Designing a minibinder against ArsR

A methionine on one of the target's helices sat in the middle of this site, with prolines and basic side chains on one side and a leucine and several polar residues on the other. The target was the regulatory protein ArsR from Acidithiobacillus ferrivorans, and the binder was a helical design of 94 residues. Nothing here was measured in the lab: all structures and binding effects were computed.

Target sequence: MNNIYGEPGNIPRVAKVIMAVSHPIRYKMICLIGAGDISLMSLTKAVNSSHSNTSQHLILLKNAGLVVIRRIDNRVYCHIADPRILYILSTINNMFAKK

Starting binder: MLEQLRAVLAGQRALRKEAAELAREHPKDKDVPALVASITIAIKAMKAVIRYVENGGADGNEEAKEEVEDIIKFARQYNKFTRQDIEELKARNQ

The predicted pose of the binder on its target:
């Protein structure tokens, strides 16, 4: 029972990440956040979606361990929890750059 | 643990069926097929977790049991928000 992405014990954690990143809007959100720090308001404008829908997508990314959400007063900010996800997505893009 | 995993998978399959029906009713809305594709990937991921547990992957490992319990909670929330995605698409295409 070989798992080319790691030990078999990582399957639930990897499955959660796969569920989180596979949605077009959530993938775009990760790219927009990038190595920076962005407010939920700015993210909502950039993905051209409702505030409620964008917030729900951000919650799924947080619960998958991909972003950190911070509340400062009444403002919501986020950044990538582990920048290695940006490297993984860049590698995937490079694999499919010729299509 | 398996019973709960299978329940959330069944929920995901029901969501995909609803999204696929919506796609057939509104073929010009390309966001609906994208949602169907997203749910399809989630179903495959959940099937992988089910096989992992069926093969004894979490047996005797408290950390692994916690990870499986965590994905069950995550998948329930995923299903809840995905239903809201479907309702938003329905309203847009009424």
């Amino acid at each position: 029972m070989n798992n080319i992405y790691g030990e078999p014990g990582n399957i639930p954690r990897v499955a959660k990440v796969i569920m989180a990143v596979s949605h077009p809007i959530r993938y775009k959100m990760i790219c927009l956040i990038g190595a920076g720090d962005i407010s939920l308001m700015s993210l909502t404008k950039a993905v051209n979606s409702s505030h409620s829908n964008t917030s729900q997508h951000l919650i799924l990314l947080k619960n998958a361990g991909l972003v950190v959400i911070r509340r400062i007063d009444n403002r919501v900010y986020c950044h990538i929890a582990d920048p290695r996800i940006l490297y993984i997505l860049s590698t995937i893009n490079n694999m499919f750059a010729k299509k | 643990m398996l019973e709960q995993l299978r329940a959330v998978l069944a929920g995901q399959r029901a969501l995909r069926k609803e999204a696929a029906e919506l796609a057939r009713e509104h073929p010009k809305d390309k966001d609906v097929p994208a949602l169907v594709a997203s749910i399809t990937i989630a179903i495959k991921a959940m099937k992988a977790v089910i096989r992992y547990v069926e093969n004894g992957g979490a047996d005797g490992n408290e950390e692994a049991k916690e990870e499986v319990e965590d994905i069950i909670k995550f998948a329930r929330q995923y299903n809840k928000f995905t239903r809201q995605d479907i309702e938003e698409l329905k309203a847009r295409n009424q």

At the start, the binder's second helix lay along the target from Pro8 to His23. Its third helix offered acidic residues to target Arg13 and Lys16, and aromatic rings to target Met19 and Leu60. Each round modified the baseline, meaning the best design up to that point, and was compared with it.

1. Changing binder tyrosine 52 to histidine and phenylalanine 74 to threonine decreased predicted affinity sharply. His52 still touched target Ile11 and Pro12 but lost Pro8. The bigger change was at 74, where the ring had lain against target Lys16, Met19, Leu60, Asn63 and Ala64, and threonine reached only Lys16. Binder Gln77 also lost its hydrogen bond to target Asn63. An underfilled pocket seemed the likeliest cause, although neither substitution was tested alone.

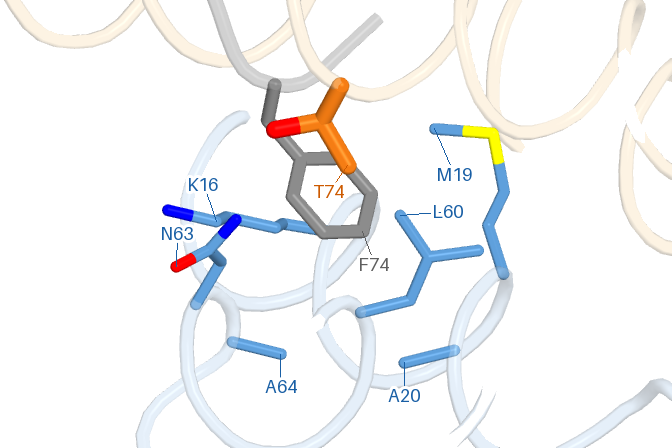
Binder phenylalanine 74 to threonine near target Lys16, Met19 and Leu60, with the old side chain gray, the new one orange and target residues blue. Only one of the repeated predictions is pictured each time, with dashes for its possible hydrogen bonds; some don't hold up in repeat predictions, and the text doesn't count them.

2. With phenylalanine 74 to arginine and phenylalanine 81 to tryptophan, the binder ranked far worse. No reliable bound arrangement emerged, so there were no new contacts to read. The old rings had both touched target Leu60. A positive charge beside target Lys16 or extra bulk at 81 could each have disrupted that patch.

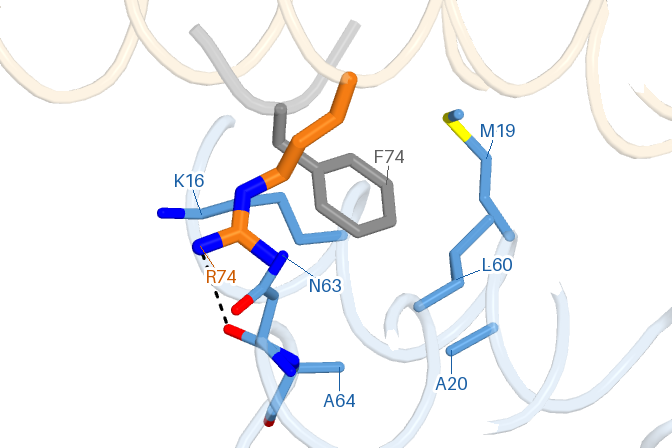
Binder phenylalanine 74 to arginine, with target Lys16, Met19, Leu60 and Asn63.

3. Alanine 42 to leucine, together with glutamate 88 to arginine, underperformed badly in silico. Again the binder's placement was uncertain. Ala42 had sat against target Met19, while Glu88 had only grazed target Ser50 and Asn53. Crowding at the methionine was plausible, as was a penalty for adding positive charge against a basic target.

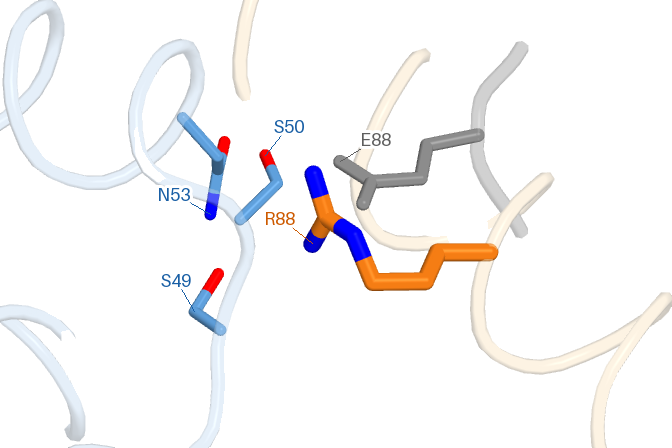
Binder glutamate 88 to arginine, with target Ser49, Ser50 and Asn53.

4. Methionine 46 to isoleucine and isoleucine 71 to leucine increased predicted affinity. Binder Met46 had scarcely reached target Met19, whereas Ile46 rested against it. Leu71 retained target Pro12 and Lys16 and added Ala15, and binder Ala45 also met Met19. Reshaping these hydrophobic side chains apparently improved the fit around that target helix without adding bulk. Both substitutions entered the baseline.

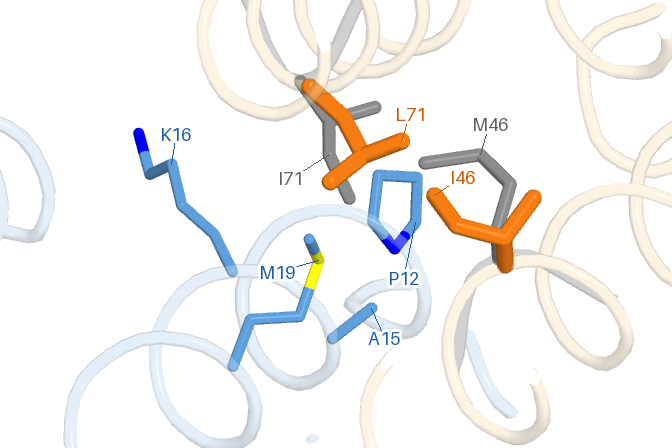
Binder isoleucine 71 to leucine and methionine 46 to isoleucine, with target Pro12, Ala15, Lys16 and Met19.

5. Tyrosine 52 to glutamate plus phenylalanine 81 to tyrosine left the ranking essentially unchanged. Glu52 kept target Ile11 but lost Pro12, while binder Val49, Ala64 and Glu67 picked up contacts nearby, perhaps compensating. Tyr81 touched target Gln56, Ile59 and Leu60 just as phenylalanine had, so its hydroxyl seemed to add little. Neither substitution was kept.

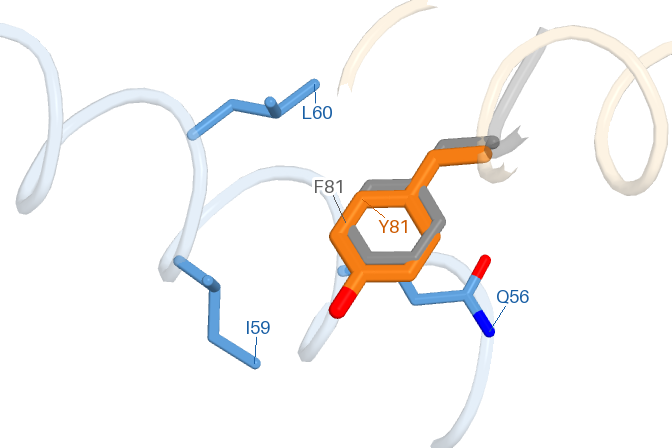
Binder phenylalanine 81 to tyrosine, with target Gln56, Ile59 and Leu60.

6. The combination of alanine 42 to valine, glutamine 77 to tyrosine and glutamate 88 to phenylalanine ranked much worse. Val42 still met target Met19. Tyr77 lay against target Ile59 and Leu60 but gave up the hydrogen bond to Asn63. Phe88 found no stable partner, whereas in this baseline the glutamate had hydrogen-bonded to target Asn53 and the Ser50 backbone. New hydrogen bonds from binder Ser38 and Tyr78 did not rescue the design. As in round 3, positions 42 and 88 changed together, so their effects could not be separated.

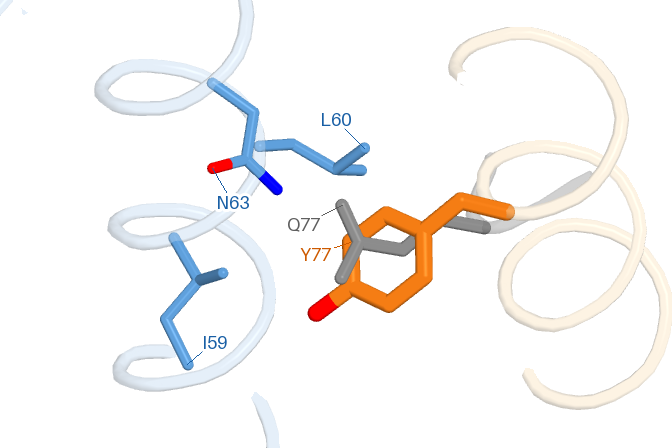
Binder glutamine 77 to tyrosine, with target Ile59, Leu60 and Asn63.

7. Isoleucine 46 to tyrosine, tyrosine 52 to isoleucine and glutamine 84 to leucine performed about like the baseline in silico. Tyr46 largely withdrew from target Met19, Ile52 lost target Pro12, and Leu84 replaced a hydrogen bond to target Gln56 with simple contact. Meanwhile, binder Ala45 reached target Ile18, and binder Val49 met Ile11 and Pro12. Gains and losses may have cancelled, and the baseline stood.

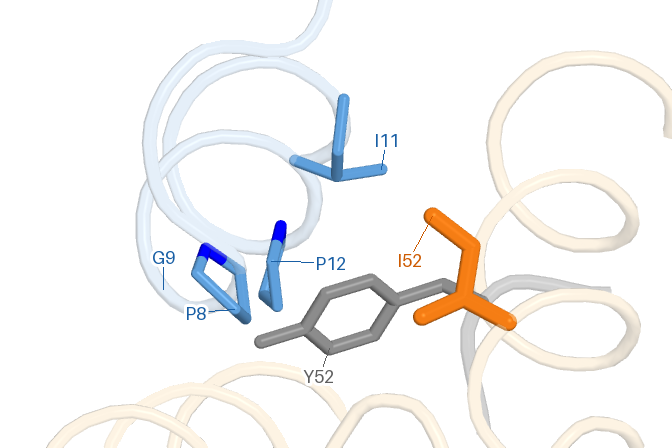
Binder tyrosine 52 to isoleucine, with target Pro8, Gly9, Ile11 and Pro12.

8. Leucine 35 to asparagine, on its own, made no real difference to predicted affinity. Both side chains only brushed target His23, although binder Ala34 gained contact with target Pro24. This edge position seemed to accept either polar or hydrophobic chemistry, and leucine stayed.

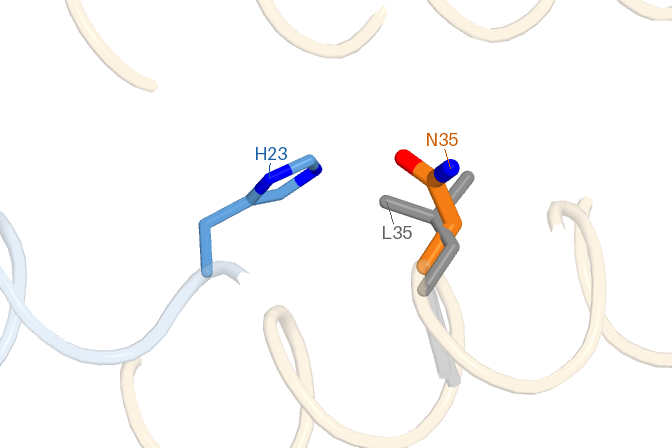
Binder leucine 35 to asparagine, with target His23.

9. After alanine 75 to proline, predicted affinity decreased steeply. Proline actually made closer contact with target Met19 than alanine had, while binder Leu71 lost target Ala15. Those small shifts hardly explained the drop. Proline cannot donate a helical backbone hydrogen bond, so it probably distorted the third helix right beside Phe74.

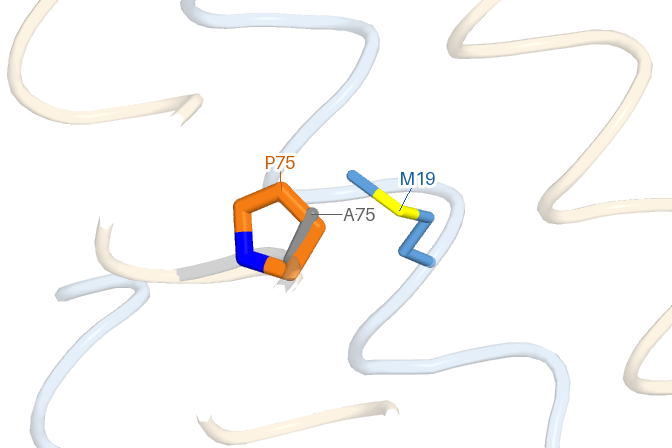
Binder alanine 75 to proline, with target Met19.

10. The single substitution phenylalanine 81 to valine outperformed the baseline in silico. Valine kept target Gln56 and Leu60 and exchanged Ile59 for His57. The gain came despite binder Gln84 losing its hydrogen bond to Gln56. A compact hydrophobic side chain perhaps let the helices sit together more comfortably than a ring did. Val81 was carried forward.

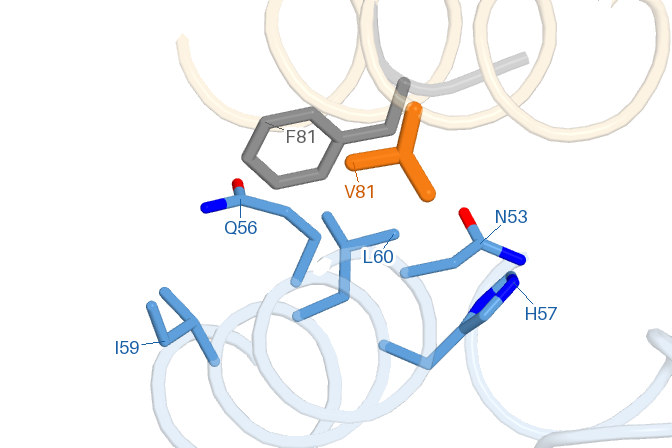
Binder phenylalanine 81 to valine, with target Gln56, His57, Ile59 and Leu60.

11. Alanine 45 to valine ranked level with the baseline. Valine added target Ile18 to the existing Ala15 and Met19 contacts, and binder Glu67 formed a salt bridge with target Arg13. There was evidently room for a larger side chain, but filling it brought no clear benefit, so alanine remained.

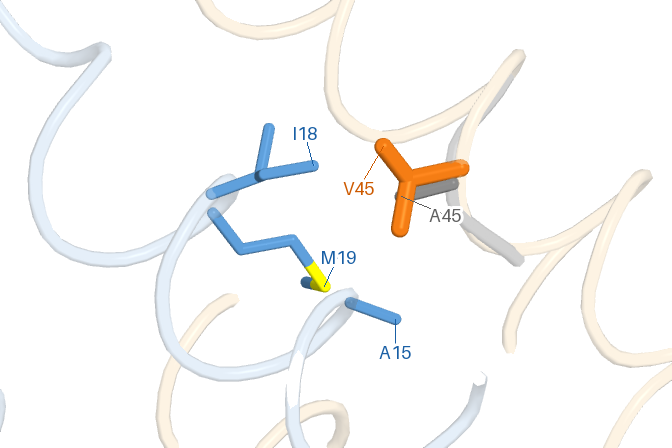
Binder alanine 45 to valine, with target Ala15, Ile18 and Met19.

12. Leucine 71 to tryptophan, valine 81 to asparagine and arginine 92 to glutamate produced a large decrease in predicted affinity. Trp71 added target Met19 and a hydrogen bond to the Pro12 backbone. Asn81 hydrogen-bonded to target Arg26 and His57 but lost Gln56, and Glu92 gave up a marginal contact with target Asn48. Elsewhere, binder Ile46, Val68 and Phe74 lost target Met19, Pro12 and Ala20, respectively. The bulky indole may have pushed its neighbors away, or the polar amide may have been costly beside target Leu60.

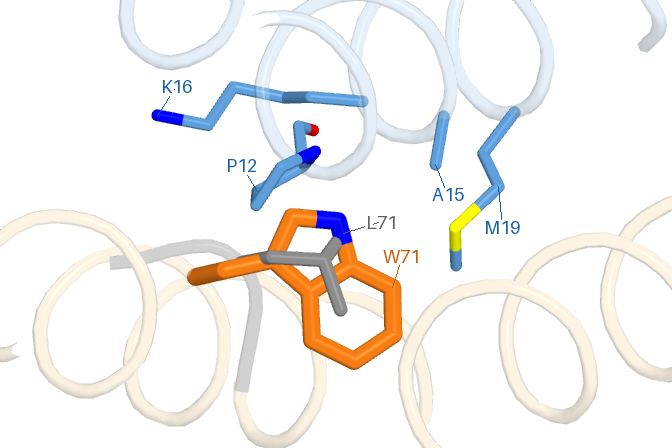
Binder leucine 71 to tryptophan, with target Pro12, Ala15, Lys16 and Met19.

13. Predicted affinity held steady with isoleucine 46 to methionine, valine 49 to isoleucine and tyrosine 52 to tryptophan. Ile49 made firmer contact with target Ile11 and Ala15, and Trp52 traded target Gly9 for Pro8. However, Met46 only skimmed target Met19, and binder Ala45 lost both Ala15 and Met19. Contact seemed to shift outward from the center without a net gain, and nothing was retained.

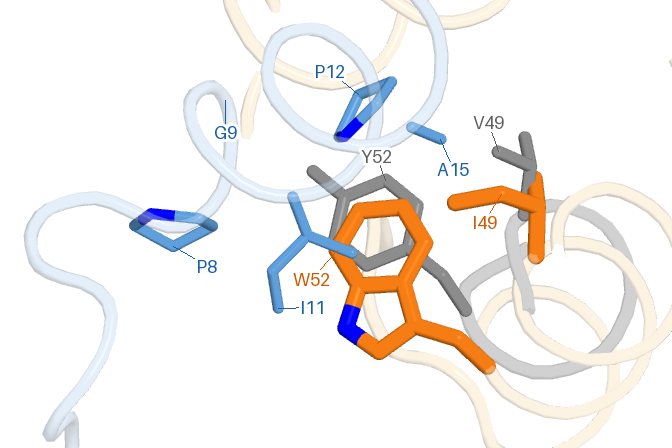
Binder tyrosine 52 to tryptophan and valine 49 to isoleucine, with target Pro8, Ile11, Pro12 and Ala15.

14. Tyrosine 52 to isoleucine with phenylalanine 74 to methionine ranked worse. Ile52 lost target Gly9 and Pro12, and Met74 preserved the ring's contacts except for target Asn63. Since Ile52 had been tolerated in round 7, albeit in different company, suspicion fell on position 74. A flexible chain may have filled that pocket less well than a flat ring.

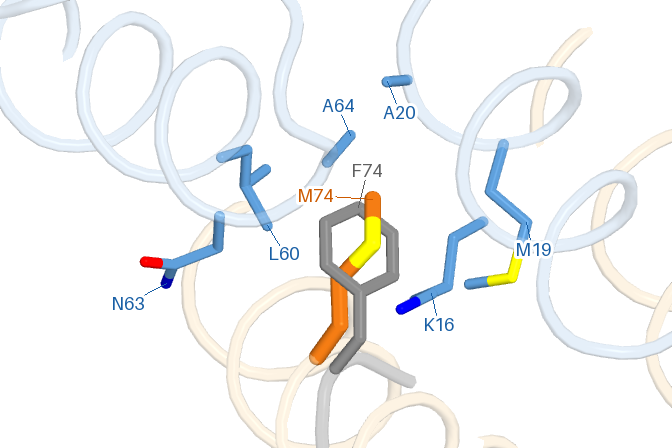
Binder phenylalanine 74 to methionine, with target Lys16, Met19, Ala20, Leu60 and Asn63.

15. Alanine 45 to valine, phenylalanine 74 to tryptophan and tyrosine 78 to aspartate together increased predicted affinity. Val45 again reached target Ile18. Trp74 retained most of the pocket, exchanged target Ala64 for Arg26, and hydrogen-bonded to the Leu60 backbone. Tyr78 had leaned on target Met19 and Arg26, whereas Asp78 formed a salt bridge with that arginine. Binder Glu63 and Glu67 also paired with target Arg13, although binder Gln77 lost its hydrogen bond. Because Val45 alone had been neutral, the larger ring, the new charge or both probably drove the gain. All three joined the baseline.

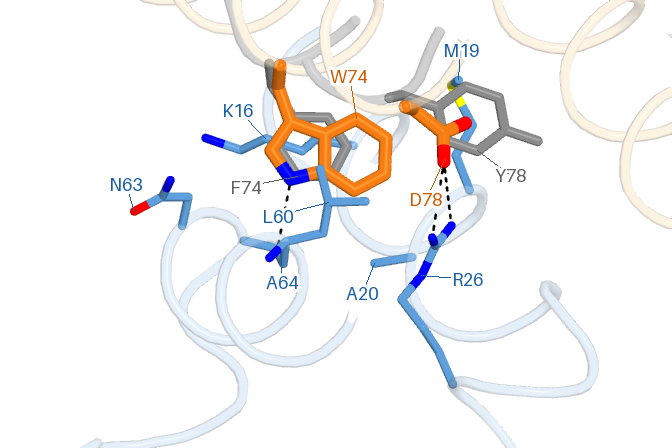
Binder phenylalanine 74 to tryptophan and tyrosine 78 to aspartate, with target Met19, Arg26 and Leu60.

16. Alanine 34 to serine, alanine 64 to serine and aspartate 85 to tyrosine neither outperformed nor underperformed in silico. Ser34 kept target Pro24, and Ser64 stayed peripheral near target Gly9. Tyr85 gave up hydrogen bonds to target His23, Asn53 and His57 and instead lay against His23 and Ile25. Ring contact may have compensated for the lost polar network. The baseline was unchanged.

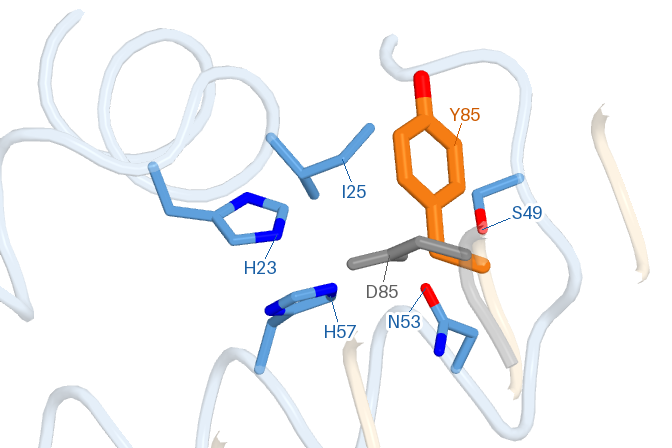
Binder aspartate 85 to tyrosine, with target His23, Ile25, Asn53 and His57.

17. A design carrying leucine 71 to phenylalanine, aspartate 78 to phenylalanine and valine 81 to histidine ranked far worse. Phe71 lost target Pro12 while gaining Ala15 and Met19. Phe78 touched target Met19 and Arg26 but could not form the salt bridge, and binder Trp74 lost Arg26 too. His81 hydrogen-bonded to target Gln56 and lost His57. Crowding by the new rings and the missing charge pair were both plausible causes.

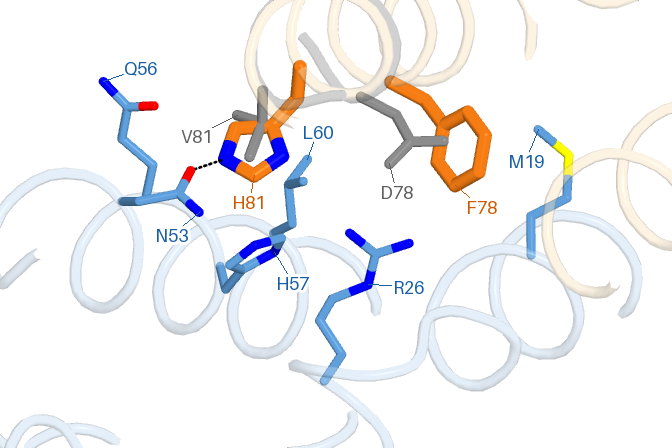
Binder valine 81 to histidine and aspartate 78 to phenylalanine, with target Met19, Arg26, Gln56 and His57.

18. Glutamate 67 to alanine and aspartate 85 to asparagine left predicted affinity about where it was. Ala67 lost the salt bridge but touched target Gly9, Pro12 and Arg13. Asn85 preserved the hydrogen bonds to target His23, Asn53 and His57. Neither negative charge appeared essential, though these substitutions were not adopted.

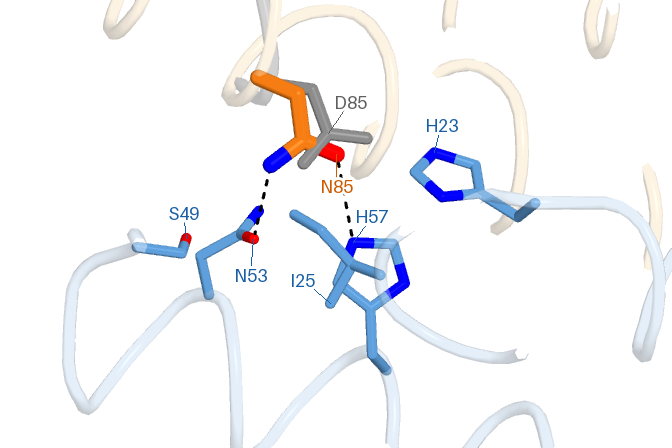
Binder aspartate 85 to asparagine, with target His23, Asn53 and His57.

19. Aspartate 85 to lysine underperformed in silico. Lysine dropped the hydrogen bonds and touched only target Ile25, and binder Glu88 lost contact with target Asn53. Tyrosine had shed the same bonds without an evident penalty, so lysine probably suffered from poorer replacement contacts or from its positive charge on this basic face.

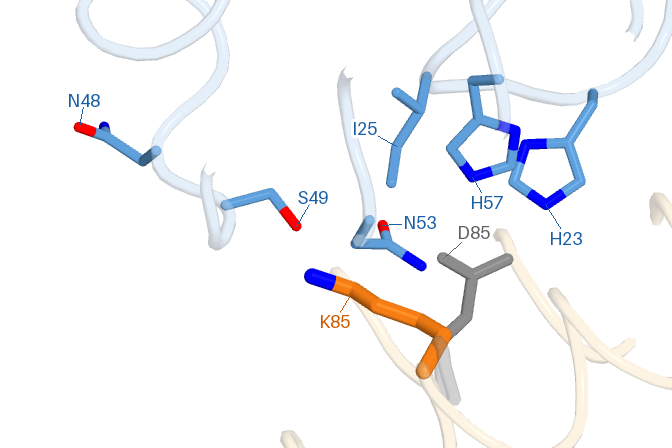
Binder aspartate 85 to lysine, with target His23, Ile25, Asn53 and His57.

The best design came from round 15. It ranked far better than the start and had a confidently predicted interface, with Val45, Ile46, Leu71, Trp74, Asp78 and Val81 as its substitutions.

Final binder: MLEQLRAVLAGQRALRKEAAELAREHPKDKDVPALVASITIAIKVIKAVIRYVENGGADGNEEAKEEVEDLIKWARQDNKVTRQDIEELKARNQ

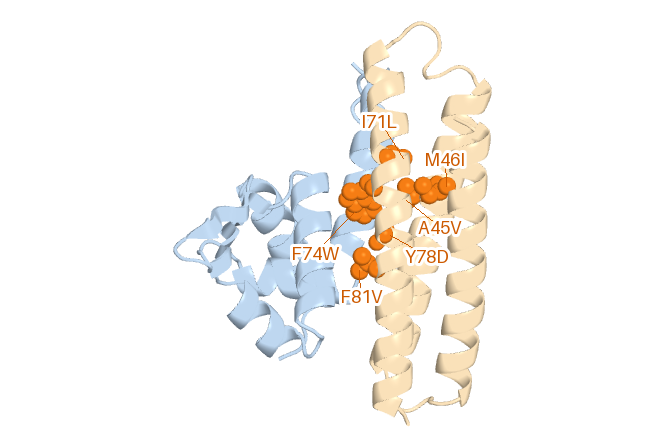
The final complex, with the target pale blue, the binder pale orange and side chains that differ from the start shown as orange spheres.

Overall, the predictions favored a large aromatic at binder position 74, between target Lys16, Met19 and Leu60, surrounded by modest aliphatic residues. These were Ala42, Val45 and Ile46 against target Met19, Leu71 against Pro12 and Lys16, and Val81 against Gln56, His57 and Leu60. Acidic residues complemented that core, with binder Asp78 facing target Arg26, Asp70 facing Lys16, and Glu63 and Glu67 facing Arg13. Binder position 85 accepted aspartate, asparagine or tyrosine, and positions 35 and 52 were permissive.

The clearest things to avoid, according to the predictions, were proline at binder position 75 and lysine at 85. With less certainty, because they came in combinations, the predictions also disfavored nonaromatic residues at 74, rings at 71, asparagine, histidine or tryptophan at 81, enlarging Ala42, and replacing Glu88, which hydrogen-bonded to target Ser49 and Ser50 in the final model.